Student: The target is a retrotransposon gag domain-containing protein from Plectus sambesii, possibly just one domain of it: MNLLLPALPQFNGNDEDFPSWLAQFSAALHYSKVEKSEEKRNLLLMCISQRVGCTLISVCKQKNVATEVDFDELMLQLTLNYRTTPIQLAEYNRLFSLRQQPGQSAREFASQIGHIAGYCQFPIDLKRVQAIVFSMGFWDDNICAQLIQRDHKSMEPALQLARQLESIGIEMKRTSGNRPAN

The starting design is a 65-residue minibinder: MSKEEMKKVLEELLDEFIEFLAKNNLSFKKARRLFPMFGYLLFMAKAGGESEEKLRKFLKEIFSA

Folding the sequences together gives this model.
């Protein structure tokens, strides 16, 4: 028995409590100096209710969350399912998760990113985040790699390169009907 | 956490993220699964008032082996 058990907050699935619970849990991990993923997973599973555990099993496609799902994925799924959302947090998640759709041109994708970013009302400028979302969001990972290698600080130069690749008519045209709207 | 402090922390973490991705130390599949956590953690820093140092440590624990 160590000091952490009496201090560990329990998360019972009330999403209004999720931000404060997560802050306390993250502090407990920090003070415990637990480094291994399986140990972090075990601590997490001790800090959630049976209802929350059932939700994790369901969203992890019935995998055994005690052995088959690592801590990073469990934290991601917990966050996605229990975010305490104002609409603003949901828009942040939407922006950071955006992917180019089949048939969507690079120009259309860039416009979508800018549009969603406009709803986020984040307290700092998100230009670089938008560039990274664009650069990682292409269907073809070879295109993503070319864009990421440049570390574009804003979307405009990334869009310029992406449009050059479209005009050559290579992977973007072949791989999923990613055609310019022209 | 002030607006300037949030921007500095975000830029430093984005630098590390891009470097790992550009050097193939992080796959695009994993990168896409982890990148939304940046939005959540920035929201937590805004809402919870966590110190910059604790937030940076927490993010590094999440993304490093």
């Amino acid at each position: 028995m160590n000091l952490l058990l009496p201090a560990l907050p329990q998360f019972n699935g009330n999403d209004e409590d999720f931000p404060s619970w997560l802050a306390q849990f993250s502090a407990a991990l920090h003070y415990s100096k637990v480094e291994k993923s399986e140990e972090k997973r075990n601590l997490l599973l001790m800090c959630i209710s049976q209802r929350v555990g059932c939700t994790l099993i369901s969203v992890c496609k019935q995998k055994n969350v005690a052995t088959e799902v690592d801590f990073d994925e469990l934290m991601l799924q917990l966050t996605l399912n229990y975010r305490t959302t104002p609409i603003q947090l949901a828009e942040y998640n939407r922006l950071f998760s955006l992917r180019q759709q089949p048939g969507q041109s690079a120009r259309e994708f860039a416009s979508q990113i800018g549009h969603i970013a406009g709803y986020c009302q984040f307290p700092i400028d998100l230009k670089r985040v938008q560039a990274i979302v664009f650069s990682m969001g292409f269907w073809d990972d070879n295109i993503c790699a070319q864009l990421i290698q440049r570390d574009h600080k804003s979307m405009e130069p990334a869009l310029q390169l992406a449009r050059q690749l479209e005009s050559i008519g290579i992977e973007m045209k072949r791989t999923s009907g990613n055609r310019p709207a022209n | 956490m002030s607006k300037e402090e949030m921007k500095k922390v975000l830029e430093e973490l984005l630098d590390e993220f891009i470097e790992f991705l550009a050097k193939n130390n992080l796959s695009f599949k994993k990168a896409r699964r982890l990148f939304p956590m940046f939005g959540y953690l920035l929201f937590m820093a805004k809402a919870g008032g966590e110190s910059e140092e604790k937030l940076r440590k927490f993010l590094k624990e999440i993304f490093s082996a």

Where do they meet?

Tutor: The binder's first two helices cover a surface including the target's L89, Y92, F96, P123, I124, I132, M136 and I148, along with its charged R99, R128, D141 and D151. All structures and effects here come from computational prediction, not measurement. Each variant mutates the best binder so far, called the reference.

Student: Binder R32, in helix 2, forms a salt bridge with target D141 and hydrogen-bonds to the target's M136 backbone, though it lies against the like-charged R99. Which way would R32W move predicted binding?

Tutor: Sharply downward, with no reliable bound structure. Tryptophan cannot form the salt bridge, which probably outweighs any relief from repulsion.

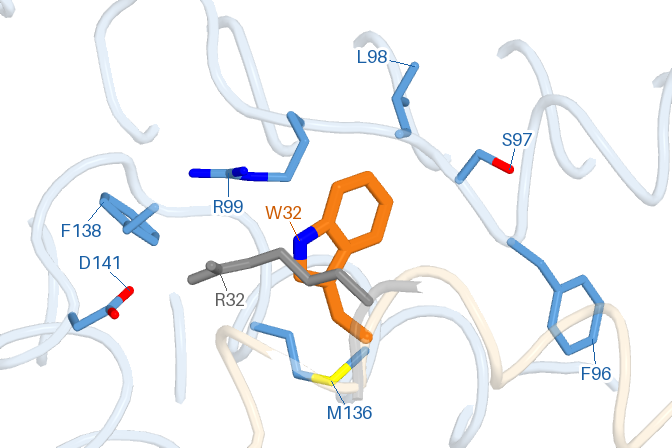
R32W overlaid on the reference pose near target R99, M136 and D141, with the old side chain gray, the new one orange and target residues blue. These views use one predicted model apiece and draw its polar contacts as dashes; some don't hold up in repeat predictions, and the text doesn't count them.

Student: Assume R32W+Y40V, also replacing a helix 2 tyrosine that rests on target L89. Is binding predicted to drop?

Tutor: Yes, steeply, again without a dependable pose. R32W does that alone, so we learn little about Y40V.

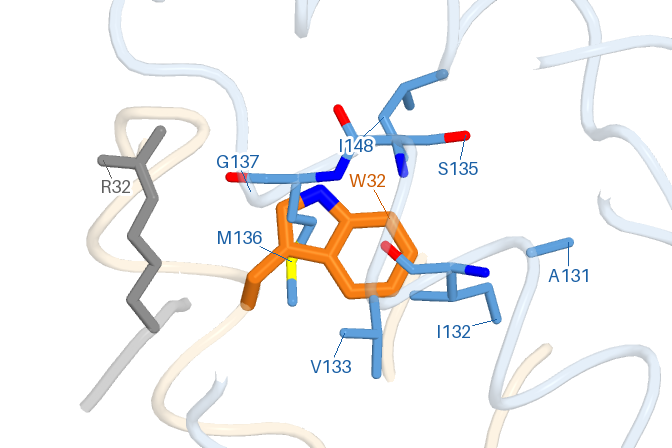
R32W in the double variant, overlaid on the reference pose near target I132, M136 and I148.

Student: G39 in helix 2 grazes target L89, Y92 and F96, while K57 in helix 3 has no stable contact. Where does G39V+K57T land?

Tutor: Below the reference in predicted binding. V39 meets target F96 and T57 stays uninvolved, but the binder shifts, gaining some contacts and losing others, including its hydrogen bond to target Q149. Valine may need more room than is available, though its effect isn't isolated.

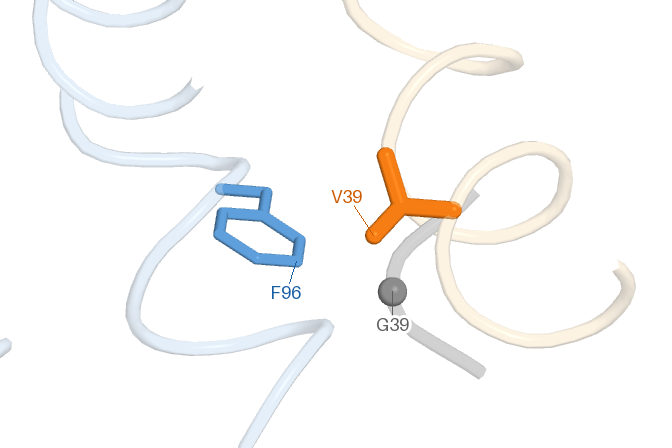
G39V beside target F96, with the old binder overlaid on the new pose.

Student: F35 in helix 2 nestles among target F96, V129, I132, V133 and M136. What's the verdict on F35N?

Tutor: Favourable: predicted binding improves, and this becomes the reference. N35 keeps only M136, but the binder resettles, bringing its L10 against target P123 and L42 against I124, while its K46 hydrogen-bonds to Q88. A small polar side chain may permit better overall seating.

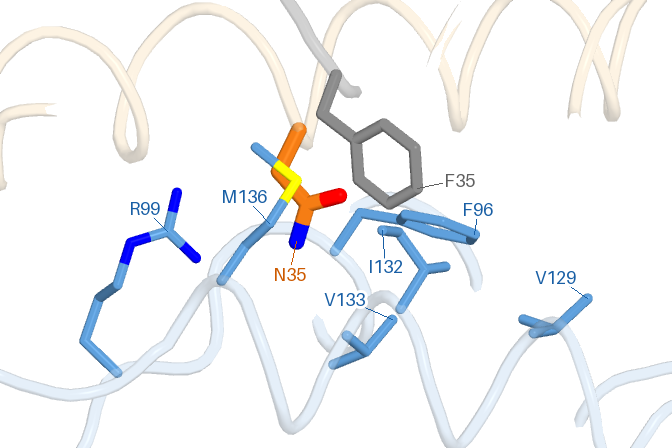
F35N with target F96, I132 and M136.

Student: A47 in helix 2 makes no lasting target contact. Does A47V enhance affinity, reduce it or leave it alone?

Tutor: It greatly reduces predicted affinity, leaving no trustworthy pose. The contacts don't explain this; perhaps a branched side chain disturbs the binder's own helix.

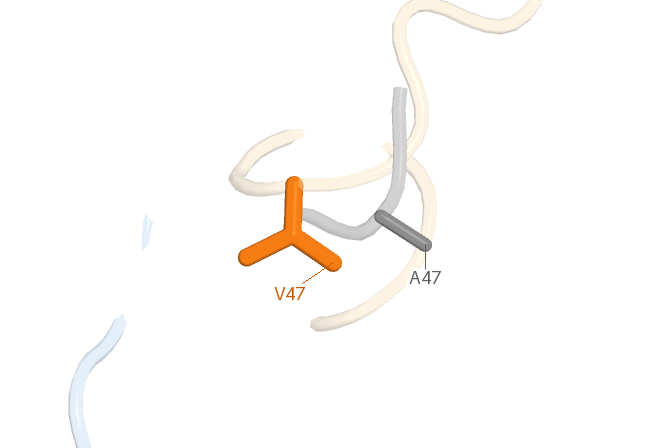
A47V overlaid on the reference pose, with no target residue near enough to draw.

Student: Loop residue G48 also lacks a stable contact. Where does A47V+G48N stand?

Tutor: Far behind the reference, as predicted for A47V alone. The pose remains uncertain, so G48N offers no visible rescue.

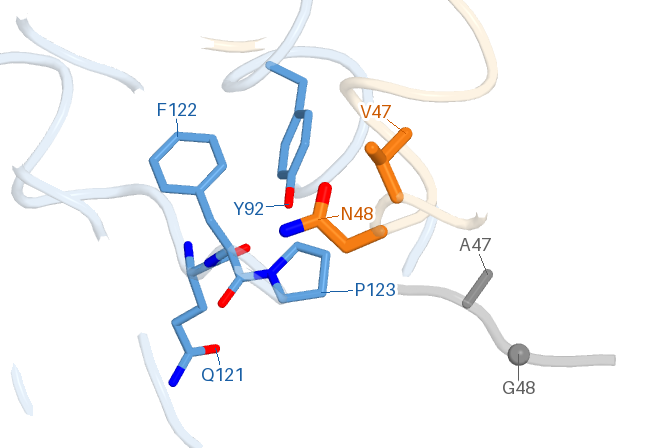
A47V+G48N overlaid on the reference pose near target Y92, Q121 and P123.

Student: F17 in helix 1 now just brushes target I132. In what direction, if any, would F17W move binding?

Tutor: Far downward, by prediction. W17 only skims target F96, and the pose shifts, separating binder A22 from target Q149 and binder N35 from M136. The larger ring may disrupt how the helices sit.

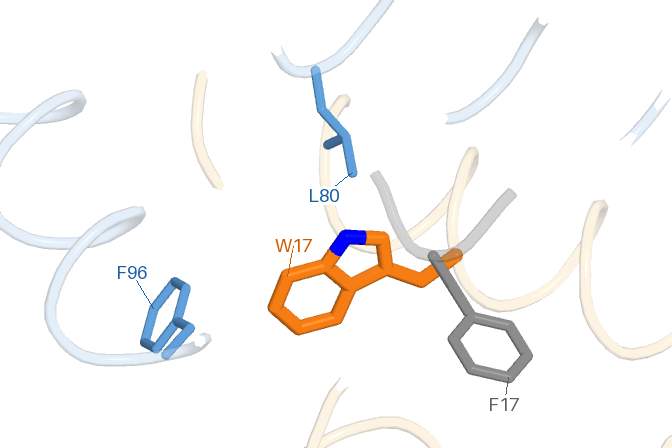
F17W near target L80 and F96, with the old binder overlaid on the new pose.

Student: P36 in helix 2 lightly touches target F96, S97 and R99; loop residue G49 has no regular partner. With P36V+G49D, is binding predicted to drop?

Tutor: No, it's predicted to rise, and both mutations carry forward. V36 settles against target S97 and D49 stays off the interface, although binder L21 loses target M136 and I148. Replacing proline might regularise the helix, but either mutation could be responsible.

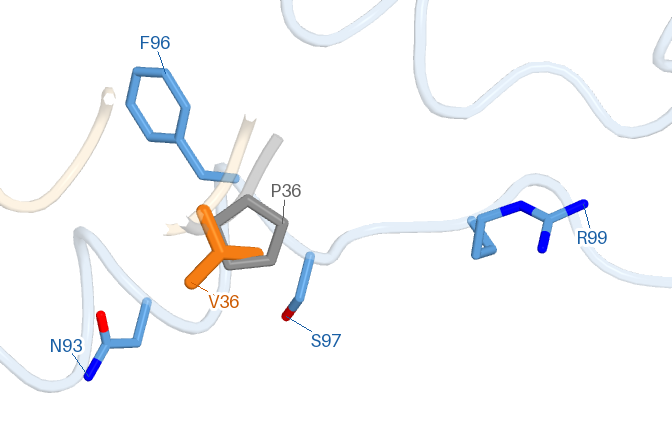
P36V with target N93, F96, S97 and R99.

Student: L14 in helix 1 leans on target R128. In helix 2, F28 covers target D141, C144 and A145, and A31 hardly reaches M136. Where does L14A+F28M+A31I land?

Tutor: Above the reference in predicted binding, so all three are kept. M28 contacts target D141, C144 and I148, and I31 reaches M136 and I148. A14 largely withdraws from target R128, which gains a salt bridge with binder E11. Fuller hydrophobic packing and better charge pairing may both help; the credit can't be divided.

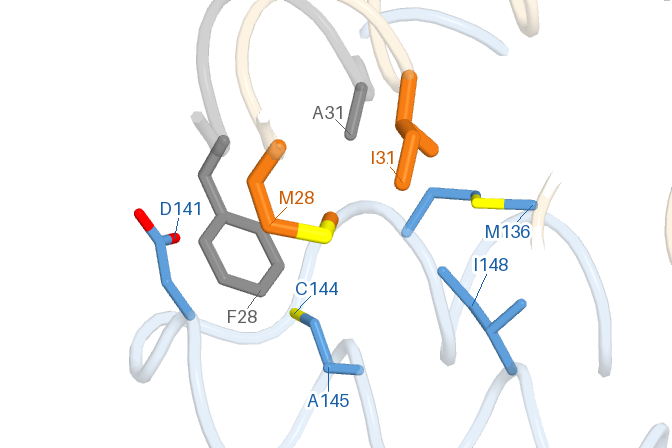
F28M+A31I with target M136, D141, C144 and I148.

Student: In helix 2, V36 rests on target S97, and F38 grazes target F96 and I132. Your verdict on V36T+F38N?

Tutor: Very unfavourable, with much weaker predicted binding and no credible pose. Both mutations add polarity, and F38 may support the binder's core, but the cause is unresolved.

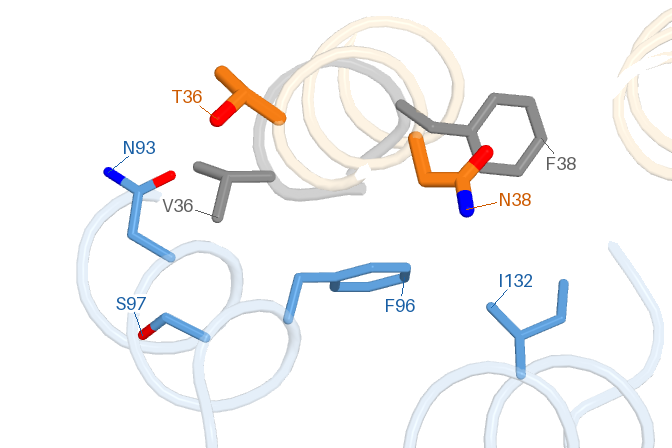
V36T+F38N overlaid on the reference pose near target F96, S97 and I132.

Student: M28 sits against target D141, C144 and I148. N35 touches target M136 and, in this reference, hydrogen-bonds to the F96 backbone. How would you categorise M28K+N35V?

Tutor: Affinity-reducing, as modelled. K28 forms a salt bridge with target D141 and bonds to the W139 backbone, but binder R32 loses its D141 bridge and M136 hydrogen bond. V35 keeps only target M136. Lysine may compete with R32, and valine cannot replace asparagine's hydrogen bond.

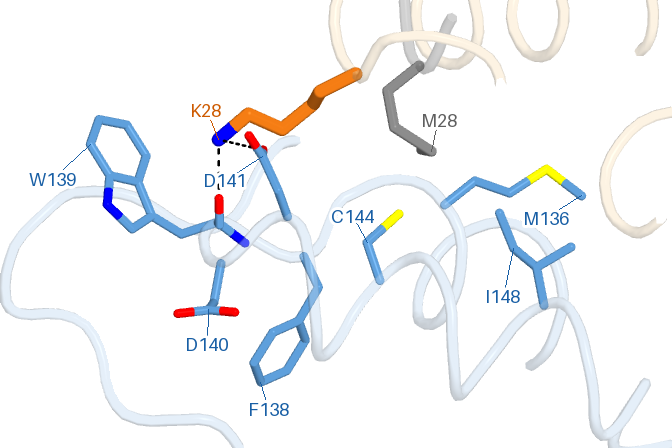
M28K with target W139, D141, C144 and I148.

Student: In helix 2, Y40 contacts target L89, and F43 contacts target Q88, L89 and Y92. Where does Y40T+F43Y stand?

Tutor: About level in predicted binding, so the reference stays. Y43 keeps those partners and bonds to the target's T85 backbone, while T40 loosens from L89 and binder K46 loses target Q88 and Y92. Gains and losses may cancel.

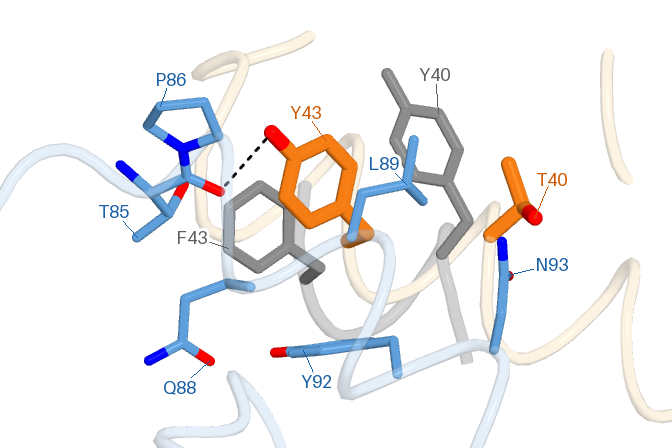
Y40T+F43Y with target T85, Q88, L89 and Y92.

Student: In helix 1, L21 touches target M136, and A22 bonds through its backbone to target Q149. V36 still meets target S97. Which way would L21M+A22D+V36T move binding?

Tutor: Steeply downward in the prediction, with no convincing pose. Aspartate may be unwelcome so near the target surface. V36T has now appeared in two such variants, which is suggestive, but never alone.

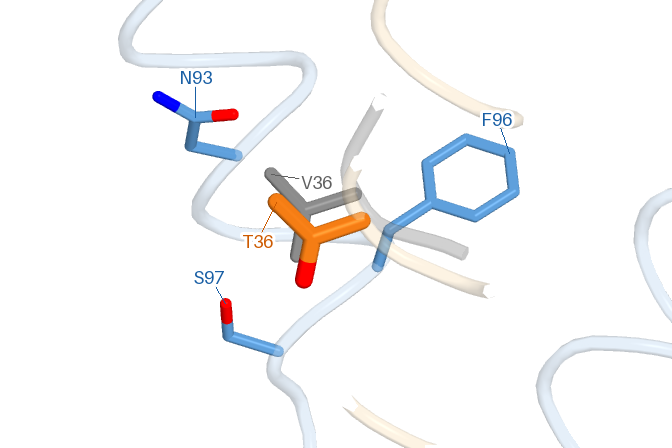
V36T with target N93, F96 and S97.

Student: L10 in helix 1 lies on target P123 and I124. Assume L10E+V36M, again changing the partner of target S97. Is binding predicted to drop?

Tutor: Yes, heavily, and the binder can't be placed reliably. Burying glutamate against a nonpolar loop is probably costly, though methionine may contribute.

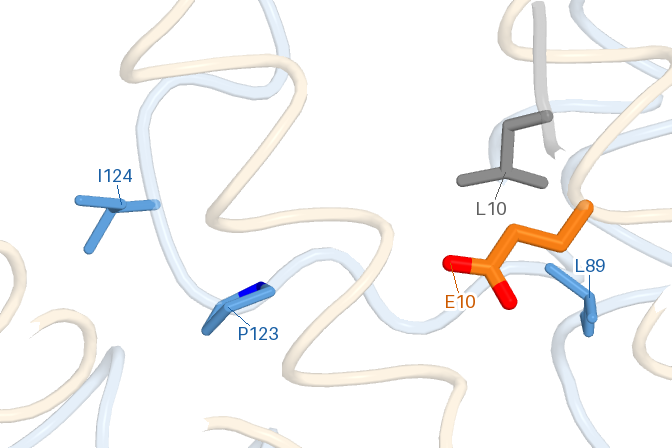
L10E with target L89, P123 and I124.

Student: D15 in helix 1 forms a salt bridge with target R128 but sits near the like-charged D151. M28 spans target D141, C144 and I148. Where does D15S+M28I land?

Tutor: Below the reference, by prediction. S15 only hydrogen-bonds to target R128, and I28 retains only D141. Lost charge pairing and shorter reach are both plausible causes.

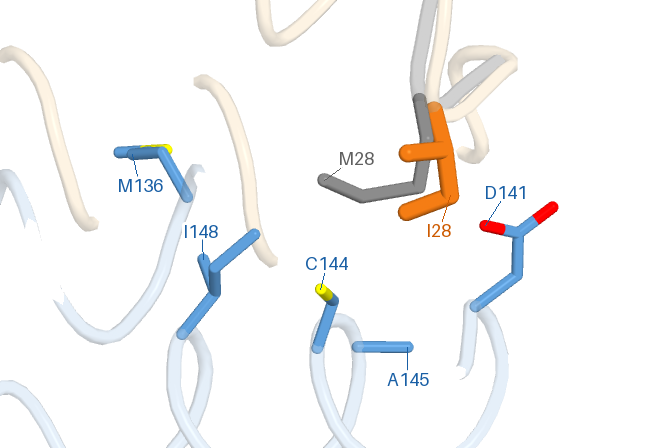
M28I with target D141, C144 and I148.

Student: Near D15 and its bridge to target R128, binder I18 touches target D151. What's the verdict on D15E+I18Q?

Tutor: Unfavourable, with weaker predicted binding. E15 bridges target R128 and K153, and Q18 hydrogen-bonds to R128, D151 and the H152 backbone. However, binder L10 loses target I124, and binder E11 loses its backbone hydrogen bond with R128. Extra polar contacts may not repay the cost of shedding water and disturbing neighbours.

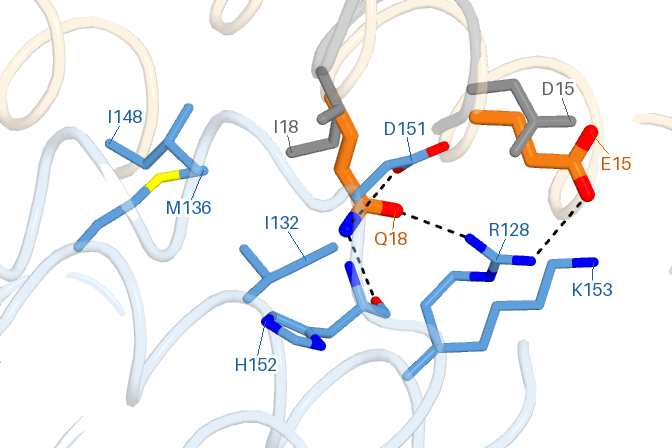
D15E+I18Q with target R128, D151, H152 and K153.

Student: R32 bridges target D141 and now bonds to the target's M136 and F138 backbones; loop residue D49 has no steady partner. How would you categorise R32D+D49W?

Tutor: Strongly affinity-reducing in the prediction, without a reliable pose. Aspartate probably repels target D141 and, like tryptophan at 32, cannot reproduce arginine's bonding. D49W's share is unknown.

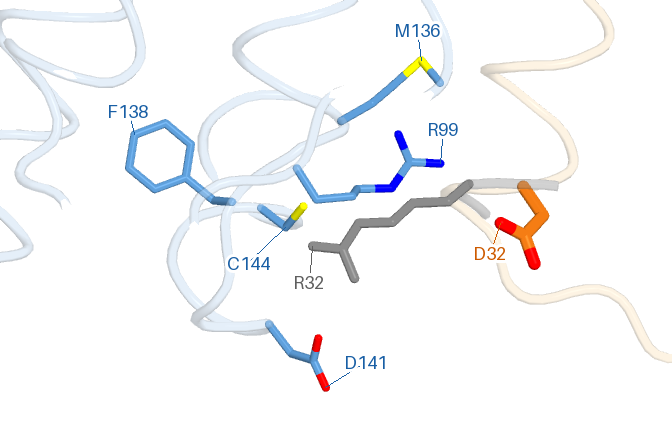
R32D with target R99, M136, F138 and D141.

Student: N35 bonds to the target's F96 backbone and touches M136. Where does N35I stand?

Tutor: Far behind in predicted binding. I35 contacts target F96, I132 and M136 but lacks the hydrogen bond, and binder M28 loses target I148. With the phenylalanine and valine results, this suggests that position 35 prefers a small polar residue despite its hydrophobic surroundings.

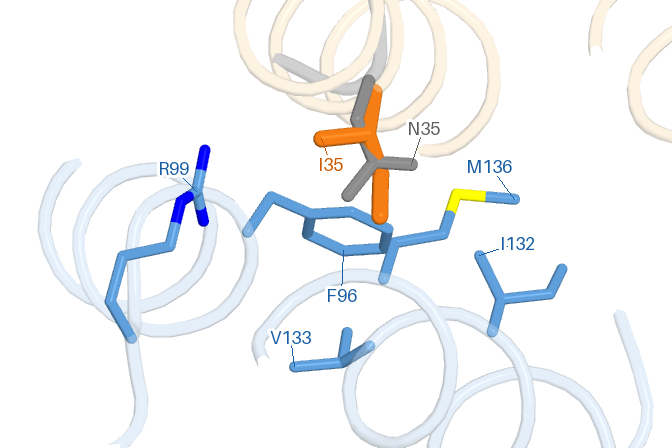
N35I near target F96, I132 and M136, with the old binder overlaid on the new pose.

Student: Which design is best overall?

Tutor: The one carrying L14A+F28M+A31I+F35N+P36V+G49D, predicted to bind far better than the start, with a confidently modelled interface: MSKEEMKKVLEELADEFIEFLAKNNLSMKKIRRLNVMFGYLLFMAKAGDESEEKLRKFLKEIFSA

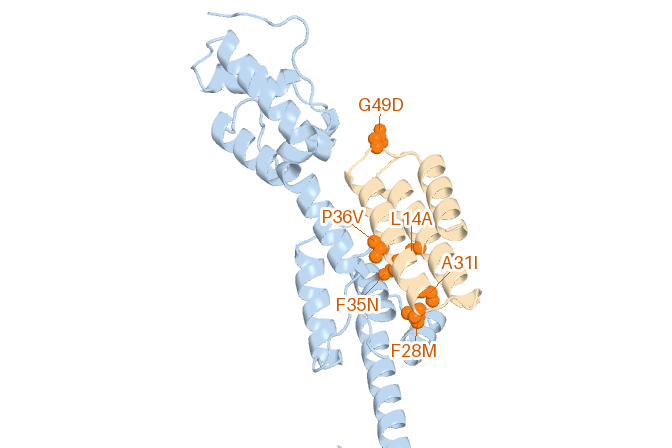
The final complex, with the target pale blue, the binder pale orange and changed side chains as orange spheres.

Student: So what does this target want from a binder?

Tutor: The predictions most clearly favour arginine at binder 32, engaging target D141 and nearby backbone, and asparagine at 35, beside target F96 and M136. With less certainty, they favour nonpolar L10 against the target's P123 and I124, M28 and I31 over its I148, V36 at its S97, and acidic E11 and D15 around its R128. An aromatic residue at binder 43 covers target L89 and Y92, with K46 bonding to Q88.

They disfavour hydrophobic residues at 35, tryptophan at 17 or 32, and valine at 47. Combined mutations also caution against acids at 10 or 32, lysine at 28 and added bulk at 39. More contacts at one position need not improve predicted binding if the rest of the interface gives way.